Client: The target is the phage minor tail protein domain-containing protein from Vibrio vulnificus.

Target sequence: MFLNTRKIQLGSKWLTLSEYTALDRIADLRYSAGLAPIQALSEDASHAEKLEASCRREESVLDLVAYGIALSLNHAHPDERGLEVVKEEIKSSWPNAKVNEAYELLKQLNSPESLNEDGAREAEDVTPQKS

Starting minibinder: SKARQRIIIAFAKELKYLQKKLKRLKKEGASKEEIKEVEVAIILLLHSISWTLNAKEVKQVFEITDSLQ

The two are predicted to dock like this:
């Protein structure tokens, strides 16, 4: 109840994404910092080498995004197998569009939503007055 | 928006800068520690890009990065 949530539909299932706790934010950053390094391209890299580098970059982004979603899901959908297992399921089983949708919802949950709806709507009775 | 486009370009330039730095450090035989610092910086930049921008905008960052000299 302390965390804001949004629901996302995956097939016939509805999943609940939660805003990050402070520990989730720390865990997200630690995971990112520990991720496998991206390799530099060699001098005059071939087209195949450039494609492979792009694929690895996308895999790194997918890891970051999937782990972030797993942290969010764990509040309403705890999984005793652990966050790494959930992350891998997101990577391997979710449609790409659903991964993107979930991550956008997660970012919305963690944005200062009150700032976008701030002074004009926060205290509706106050708008016609000097506050 | 124009502000978001400037952010996209700035991210792409920073990503390209780090990629070039990593390539140079490996060519020059820099220490494993110095190389690792740049590798971590690239990953953290990818996280910032993904967190700040939507999926379409992330694609734009990568397209610009790959087109930069």
């Amino acid at each position: 109840m302390f965390l804001n949530t949004r629901k996302i539909q995956l097939g016939s299932k509805w999943l609940t994404l939660s805003e990050y706790t402070a520990l989730d934010r720390i865990a997200d950053l630690r995971y990112s910092a520990g991720l496998a390094p991206i390799q530099a391209l060699s001098e005059d890299a071939s087209h195949a080498e450039k494609l492979e580098a792009s694929c690895r970059r996308e895999e790194s982004v997918l890891d970051l995004v999937a782990y972030g979603i797993a942290l969010s899901l764990n509040h309403a959908h705890p999984d005793e197998r652990g966050l790494e297992v959930v992350k891998e399921e997101i990577k391997s089983s979710w449609p790409n569009a659903k991964v993107n949708e979930a991550y956008e919802l997660l970012k919305q949950l963690n944005s200062p939503e009150s700032l976008n709806e701030d002074g004009a709507r926060e205290a509706e009775d106050v708008t016609p007055q000097k506050s | 928006s124009k502000a978001r486009q400037r952010i996209i370009i700035a991210f792409a330039k920073e990503l390209k800068y780090l990629q070039k730095k990593l390539k140079r450090l490996k060519k020059e035989g820099a220490s494993k520690e110095e190389i690792k610092e740049v590798e971590v910086a690239i990953i953290l930049l990818l996280h910032s890009i993904s967190w700040t921008l939507n999926a379409k905008e992330v694609k734009q960052v990568f397209e610009i990065t790959d087109s930069l000299q």

Consultant: All structures and binding effects here are computed rather than measured, so they may be mistaken.

Client: Give me a call on A55I in the binder: keep, cut, or indifferent?

Consultant: Cut; predicted binding worsens. A55, in the binder's third helix, only grazes target N100 and E104. Isoleucine rests against N100, but a bulky hydrophobic group may be a poor match for this polar patch.

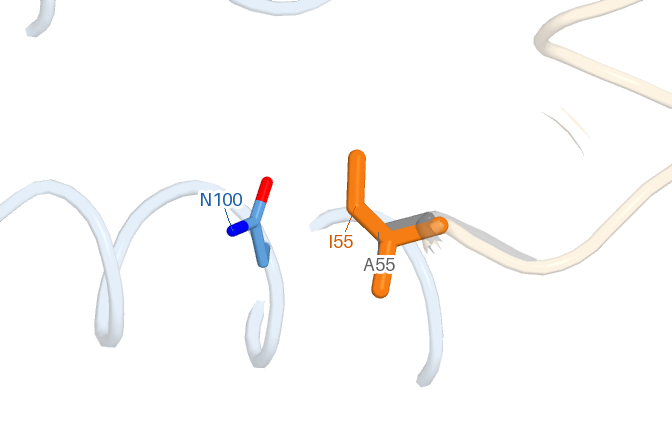
A55I beside target N100, with the old side chain gray, the new one orange and target residues blue. Here and below, any dashes link polar atoms that lie close in one sampled model; a bond that most other predictions lack is treated as absent in the text.

Client: Is predicted binding enhanced by F62D?

Consultant: No, it is greatly diminished. F62, also in the binder's third helix, lies against target R57 and V61. Aspartate forms a salt bridge with R57 but gives up the packing, which suggests that a charge pair cannot replace the phenyl ring's fit.

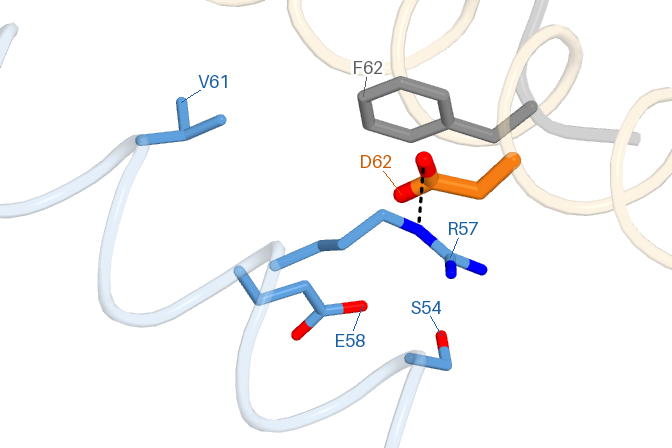
F62D with target S54, R57, E58 and V61.

Client: Imagine the best design so far with only S50N changed. How would its predicted affinity compare?

Consultant: Much lower. S50, in the binder's second helix, has a backbone hydrogen bond to target K107. Asparagine keeps it and adds contact with target V61, so the cost may come from fitting a larger polar group against a hydrophobic surface.

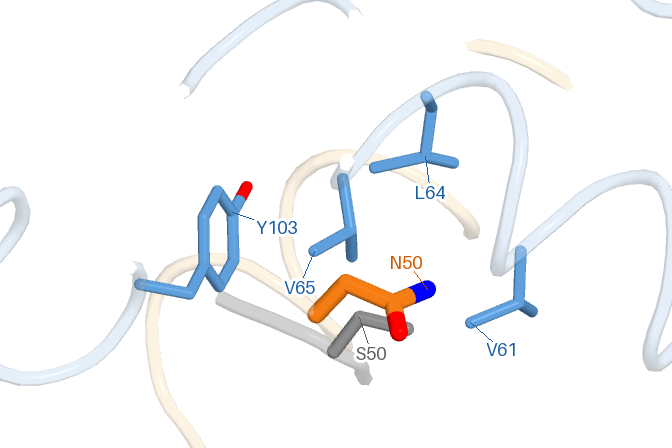
S50N with target V61, L64, V65 and Y103.

Client: Keep or cut E39I?

Consultant: Cut; predicted binding falls sharply. E39, in the binder's second helix, sits against target P37. With isoleucine, the binder cannot be placed on the target reliably, so the structural reason stays uncertain.

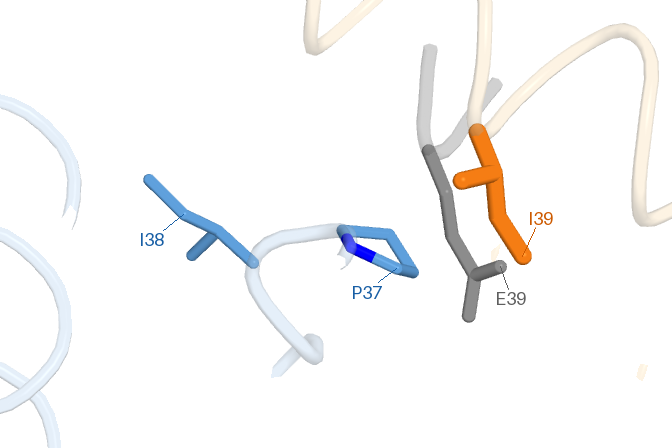
E39I with target P37 and I38.

Client: Does F62Q enhance predicted binding?

Consultant: No, it weakens it severely. Where the binder's phenylalanine packs against target R57 and V61, glutamine merely brushes them and E58. As with aspartate, a polar side chain seems unable to stand in for the broad, nonpolar ring.

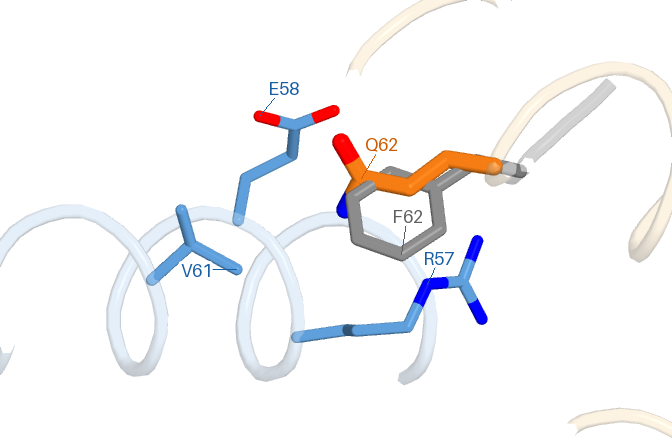
F62Q with target R57, E58 and V61.

Client: How would a version differing only by L53K compare?

Consultant: Its expected affinity is far lower. Position 53, in the loop after the binder's second helix, retains its backbone hydrogen bond to target K107, but the binder shifts. Binder R4 gains a salt bridge with target D125, while binder E39 and I43 lose contact with target P37 and I38, respectively. Leucine may help seat the binder, and a positive charge near K107 may be unwelcome.

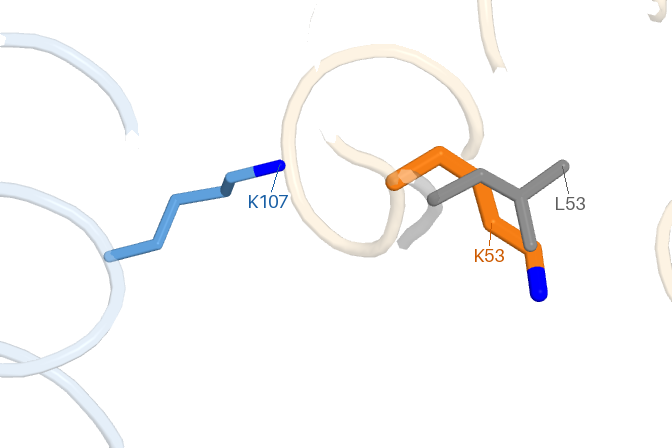
L53K with target K107.

Client: What is your call on I42L?

Consultant: Indifferent; predicted binding is flat. Either side chain at this position in the binder's second helix makes only glancing contact with target I38, so moving the branch point probably matters little. The starting sequence remains the best design so far.

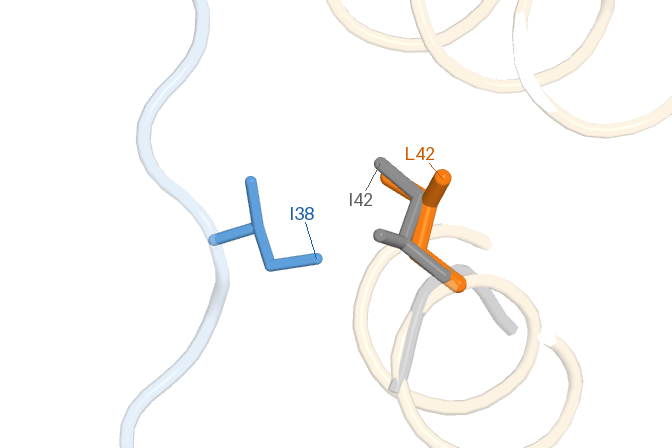
I42L with target I38.

Client: Is binding predicted to be enhanced by K23L?

Consultant: Yes, enhanced. K23, in the binder's first helix, forms a salt bridge with target E43. Leucine trades it for packing against A40 and S42 in the same target loop. An exposed salt bridge competes with water, so covering these small residues with a hydrophobic group may be worth more. K23L joins the best design so far.

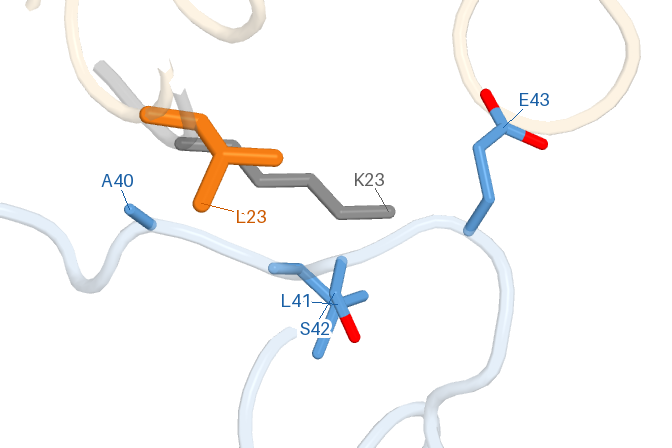
K23L with target A40, L41, S42 and E43.

Client: Suppose we add only K26Q to that design. How does predicted affinity compare?

Consultant: It is roughly unchanged. Lysine and glutamine, at this spot in the binder's first helix, both just skim target A40. The charge appears to contribute little, and K26 stays.

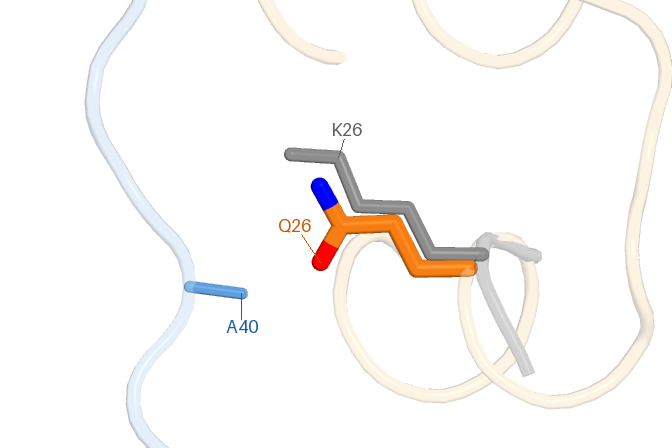
K26Q with target A40.

Client: Keep, cut, or indifferent on I43V?

Consultant: Indifferent; computed binding holds level. I43, in the binder's second helix, nestles against target S32, L35 and I38. Valine reaches the same residues, so isoleucine's extra carbon seems dispensable. The mutation is not carried forward.

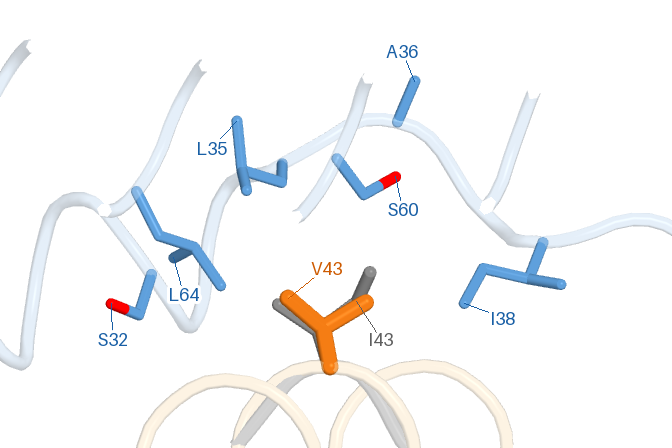
I43V with target S32, L35, A36, I38, S60 and L64.

Client: Does S50Y improve predicted binding?

Consultant: No, it is heavily diminished. Tyrosine keeps the backbone hydrogen bond to target K107 and presses on target V61, while binder H47 gains a hydrogen bond to target S32. However, binder F62 loses V61, and binder D66 loses its salt bridge with target R57. The large ring plausibly crowds the binder's third helix away from its partners.

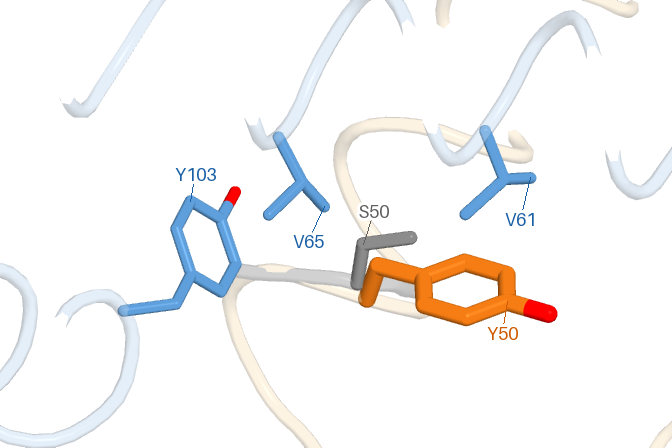
S50Y with target V61, V65 and Y103.

Client: Picture the best design so far with just F62W. What affinity is expected?

Consultant: A much lower one. Tryptophan preserves phenylalanine's packing against target R57 and V61, and adds a hydrogen bond to target E58. Those contacts do not explain the drop; perhaps the larger ring system fits the space less well.

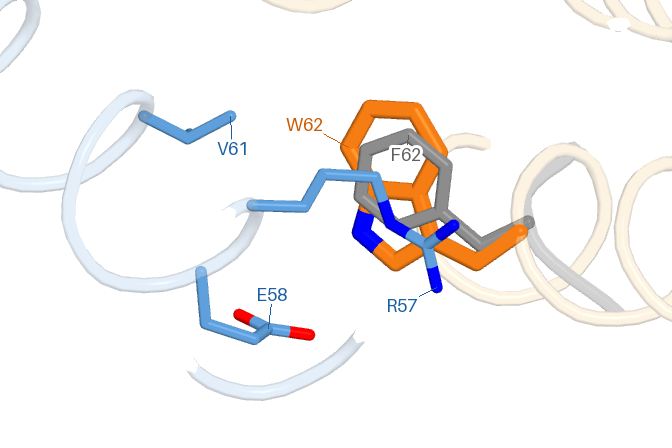
F62W with target R57, E58 and V61.

Client: Give me a call on S50G.

Consultant: Cut; predicted binding is far worse. The backbone hydrogen bond to target K107 survives, and binder W51 adds its own, but binder L44 comes away from target S32 and A33. Glycine tends to loosen helices and may leave a gap. Taken with asparagine and tyrosine, this suggests serine is close to the size the site accommodates.

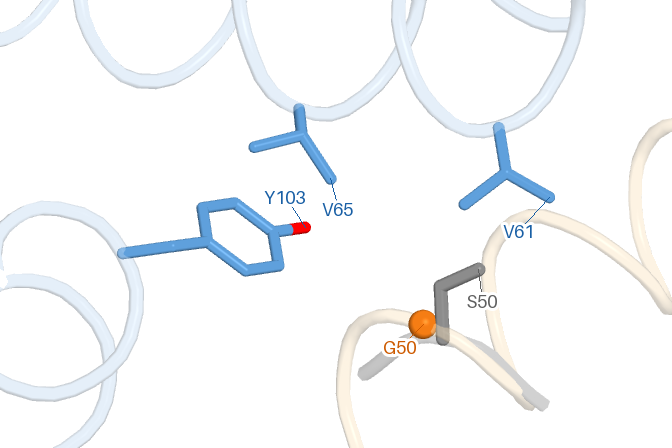
S50G with target V61, V65 and Y103.

Client: Is modelled binding enhanced by N54A?

Consultant: No, essentially unaltered. N54, in the loop between the binder's second and third helices, has only light contact with target E104 and K107, as does alanine. The amide apparently adds little, and the mutation is not kept.

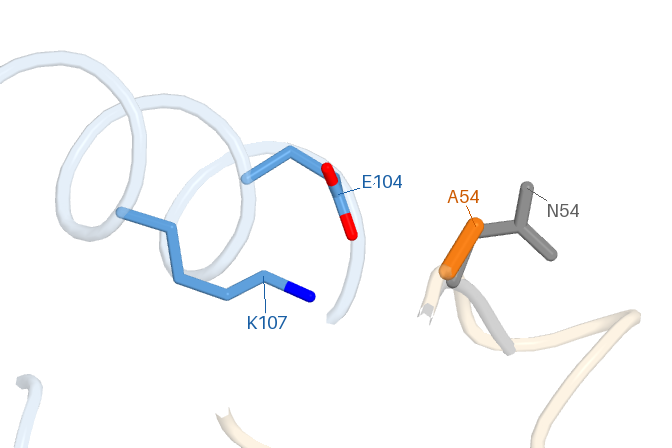
N54A with target E104 and K107.

Client: Imagine that the only difference from the best design so far is F62Y. How would its affinity compare?

Consultant: It is predicted to be far lower. Tyrosine still lies against target R57 but loses phenylalanine's contact with target V61. Binder L46 now meets V61, and binder H47 no longer packs against target D28. One added hydroxyl seems enough to disturb the seating. With aspartate, glutamine and tryptophan also faring badly, this site appears to need both the shape and the nonpolar character of phenylalanine.

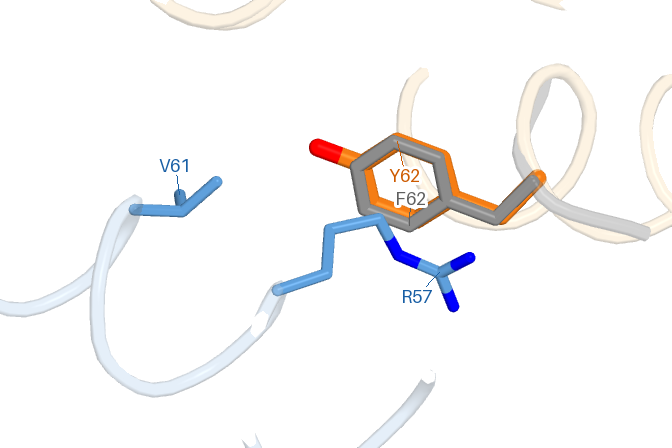
F62Y with target R57 and V61.

Client: Keep, cut, or indifferent on N54Y?

Consultant: Indifferent; predicted binding is flat. Tyrosine turns asparagine's faint contact with target E104 into packing, without an evident benefit. This binder loop position seems to tolerate both small and large side chains, and N54 stays.

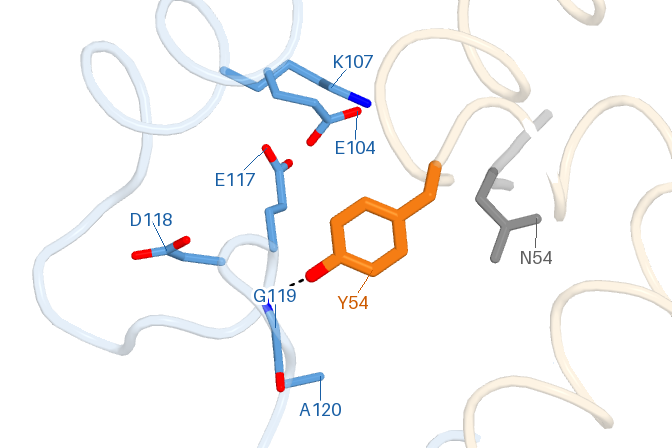
N54Y with target E104, K107, E117, D118, G119 and A120.

Client: Does the I43L variant enhance predicted binding?

Consultant: Yes, it does. Isoleucine touches target S32, L35 and I38, whereas leucine packs against L35 alone. Binder H47 gains contact with target L29, and binder L44 lets go of target S32. These contacts do not clearly explain the gain. Isoleucine and valine both branch next to the backbone, while leucine branches farther out and suits a helix better, which may let this stretch settle more comfortably. I43L joins K23L in the best design so far.

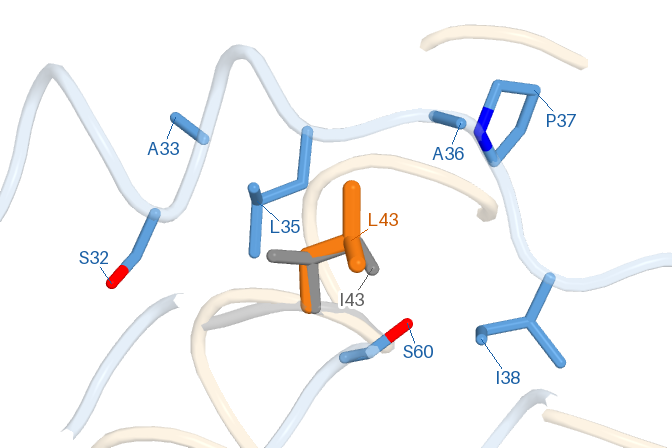
I43L with target S32, A33, L35, A36, P37, I38 and S60.

Client: Take that design and change only L23F. What affinity would you expect?

Consultant: A comparable one in the predictions. Phenylalanine covers target A40 and S42 just as leucine does. Hydrophobic contact with this loop seems to be what helps, and the larger ring brings no evident extra benefit, so binder L23 stays.

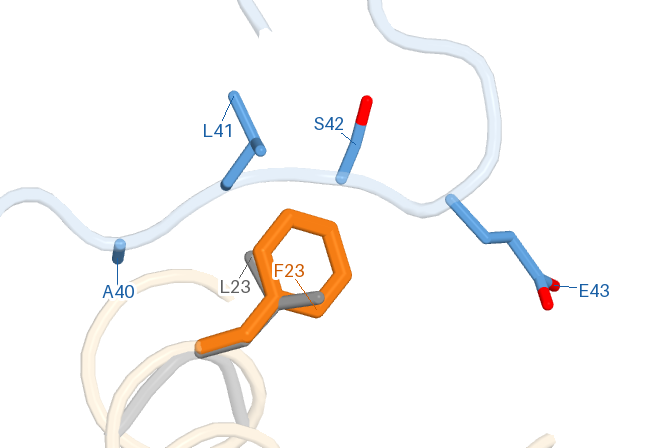
L23F with target A40, L41, S42 and E43.

Client: Which design is the best overall?

Consultant: The one carrying K23L and I43L. It is predicted to bind far better than the starting design, and its modelled interface is a confident one.

Final sequence: SKARQRIIIAFAKELKYLQKKLLRLKKEGASKEEIKEVEVAILLLLHSISWTLNAKEVKQVFEITDSLQ

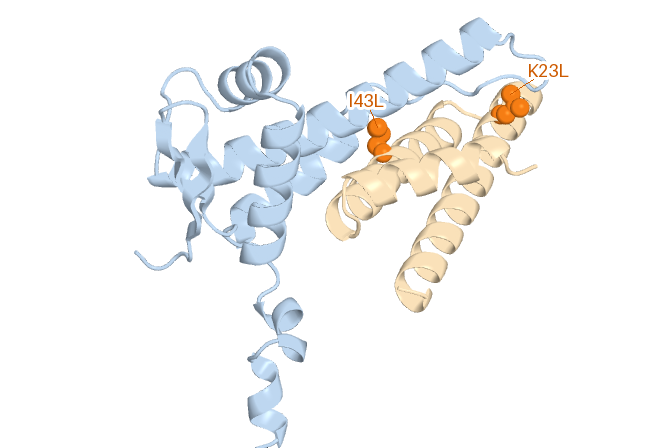
The final complex, with the target pale blue, the binder pale orange and the side chains of K23L and I43L as orange spheres.

Client: What does this target want from a binder?

Consultant: The predictions favor a closely fitted second helix, supported on either side by the other two. Binder H47 hydrogen-bonds to target D28 and lies against L29, S32 and L64, while binder W51 contacts target Y20, Y103, L106, K107 and N110. Neither is mutated in these trials, so their importance is inferred from structure alone. The same goes for binder L46, against target I38 and R57, and for the salt bridge between binder D66 and target R57.

Among the binder positions tested, the predictions favor phenylalanine at 62 against target R57 and V61, a small serine at 50 and leucine at 53, with the backbones of the latter two bonding to target K107. They also favor glutamate over isoleucine at 39, though the reason is unclear. The gains come along the target loop from L35 to E43, which prefers leucine at binder position 43 and a hydrophobic side chain, leucine or phenylalanine, at 23. Binder positions 26, 42 and 54 tolerate the substitutions tried.

The predictions disfavor polar or larger replacements for binder F62, either enlarging S50 or reducing it to glycine, lysine at 53 and isoleucine at 55. They also caution against valuing a new salt bridge or hydrogen bond for its own sake, since on this target a well-fitted side chain appears to count for more.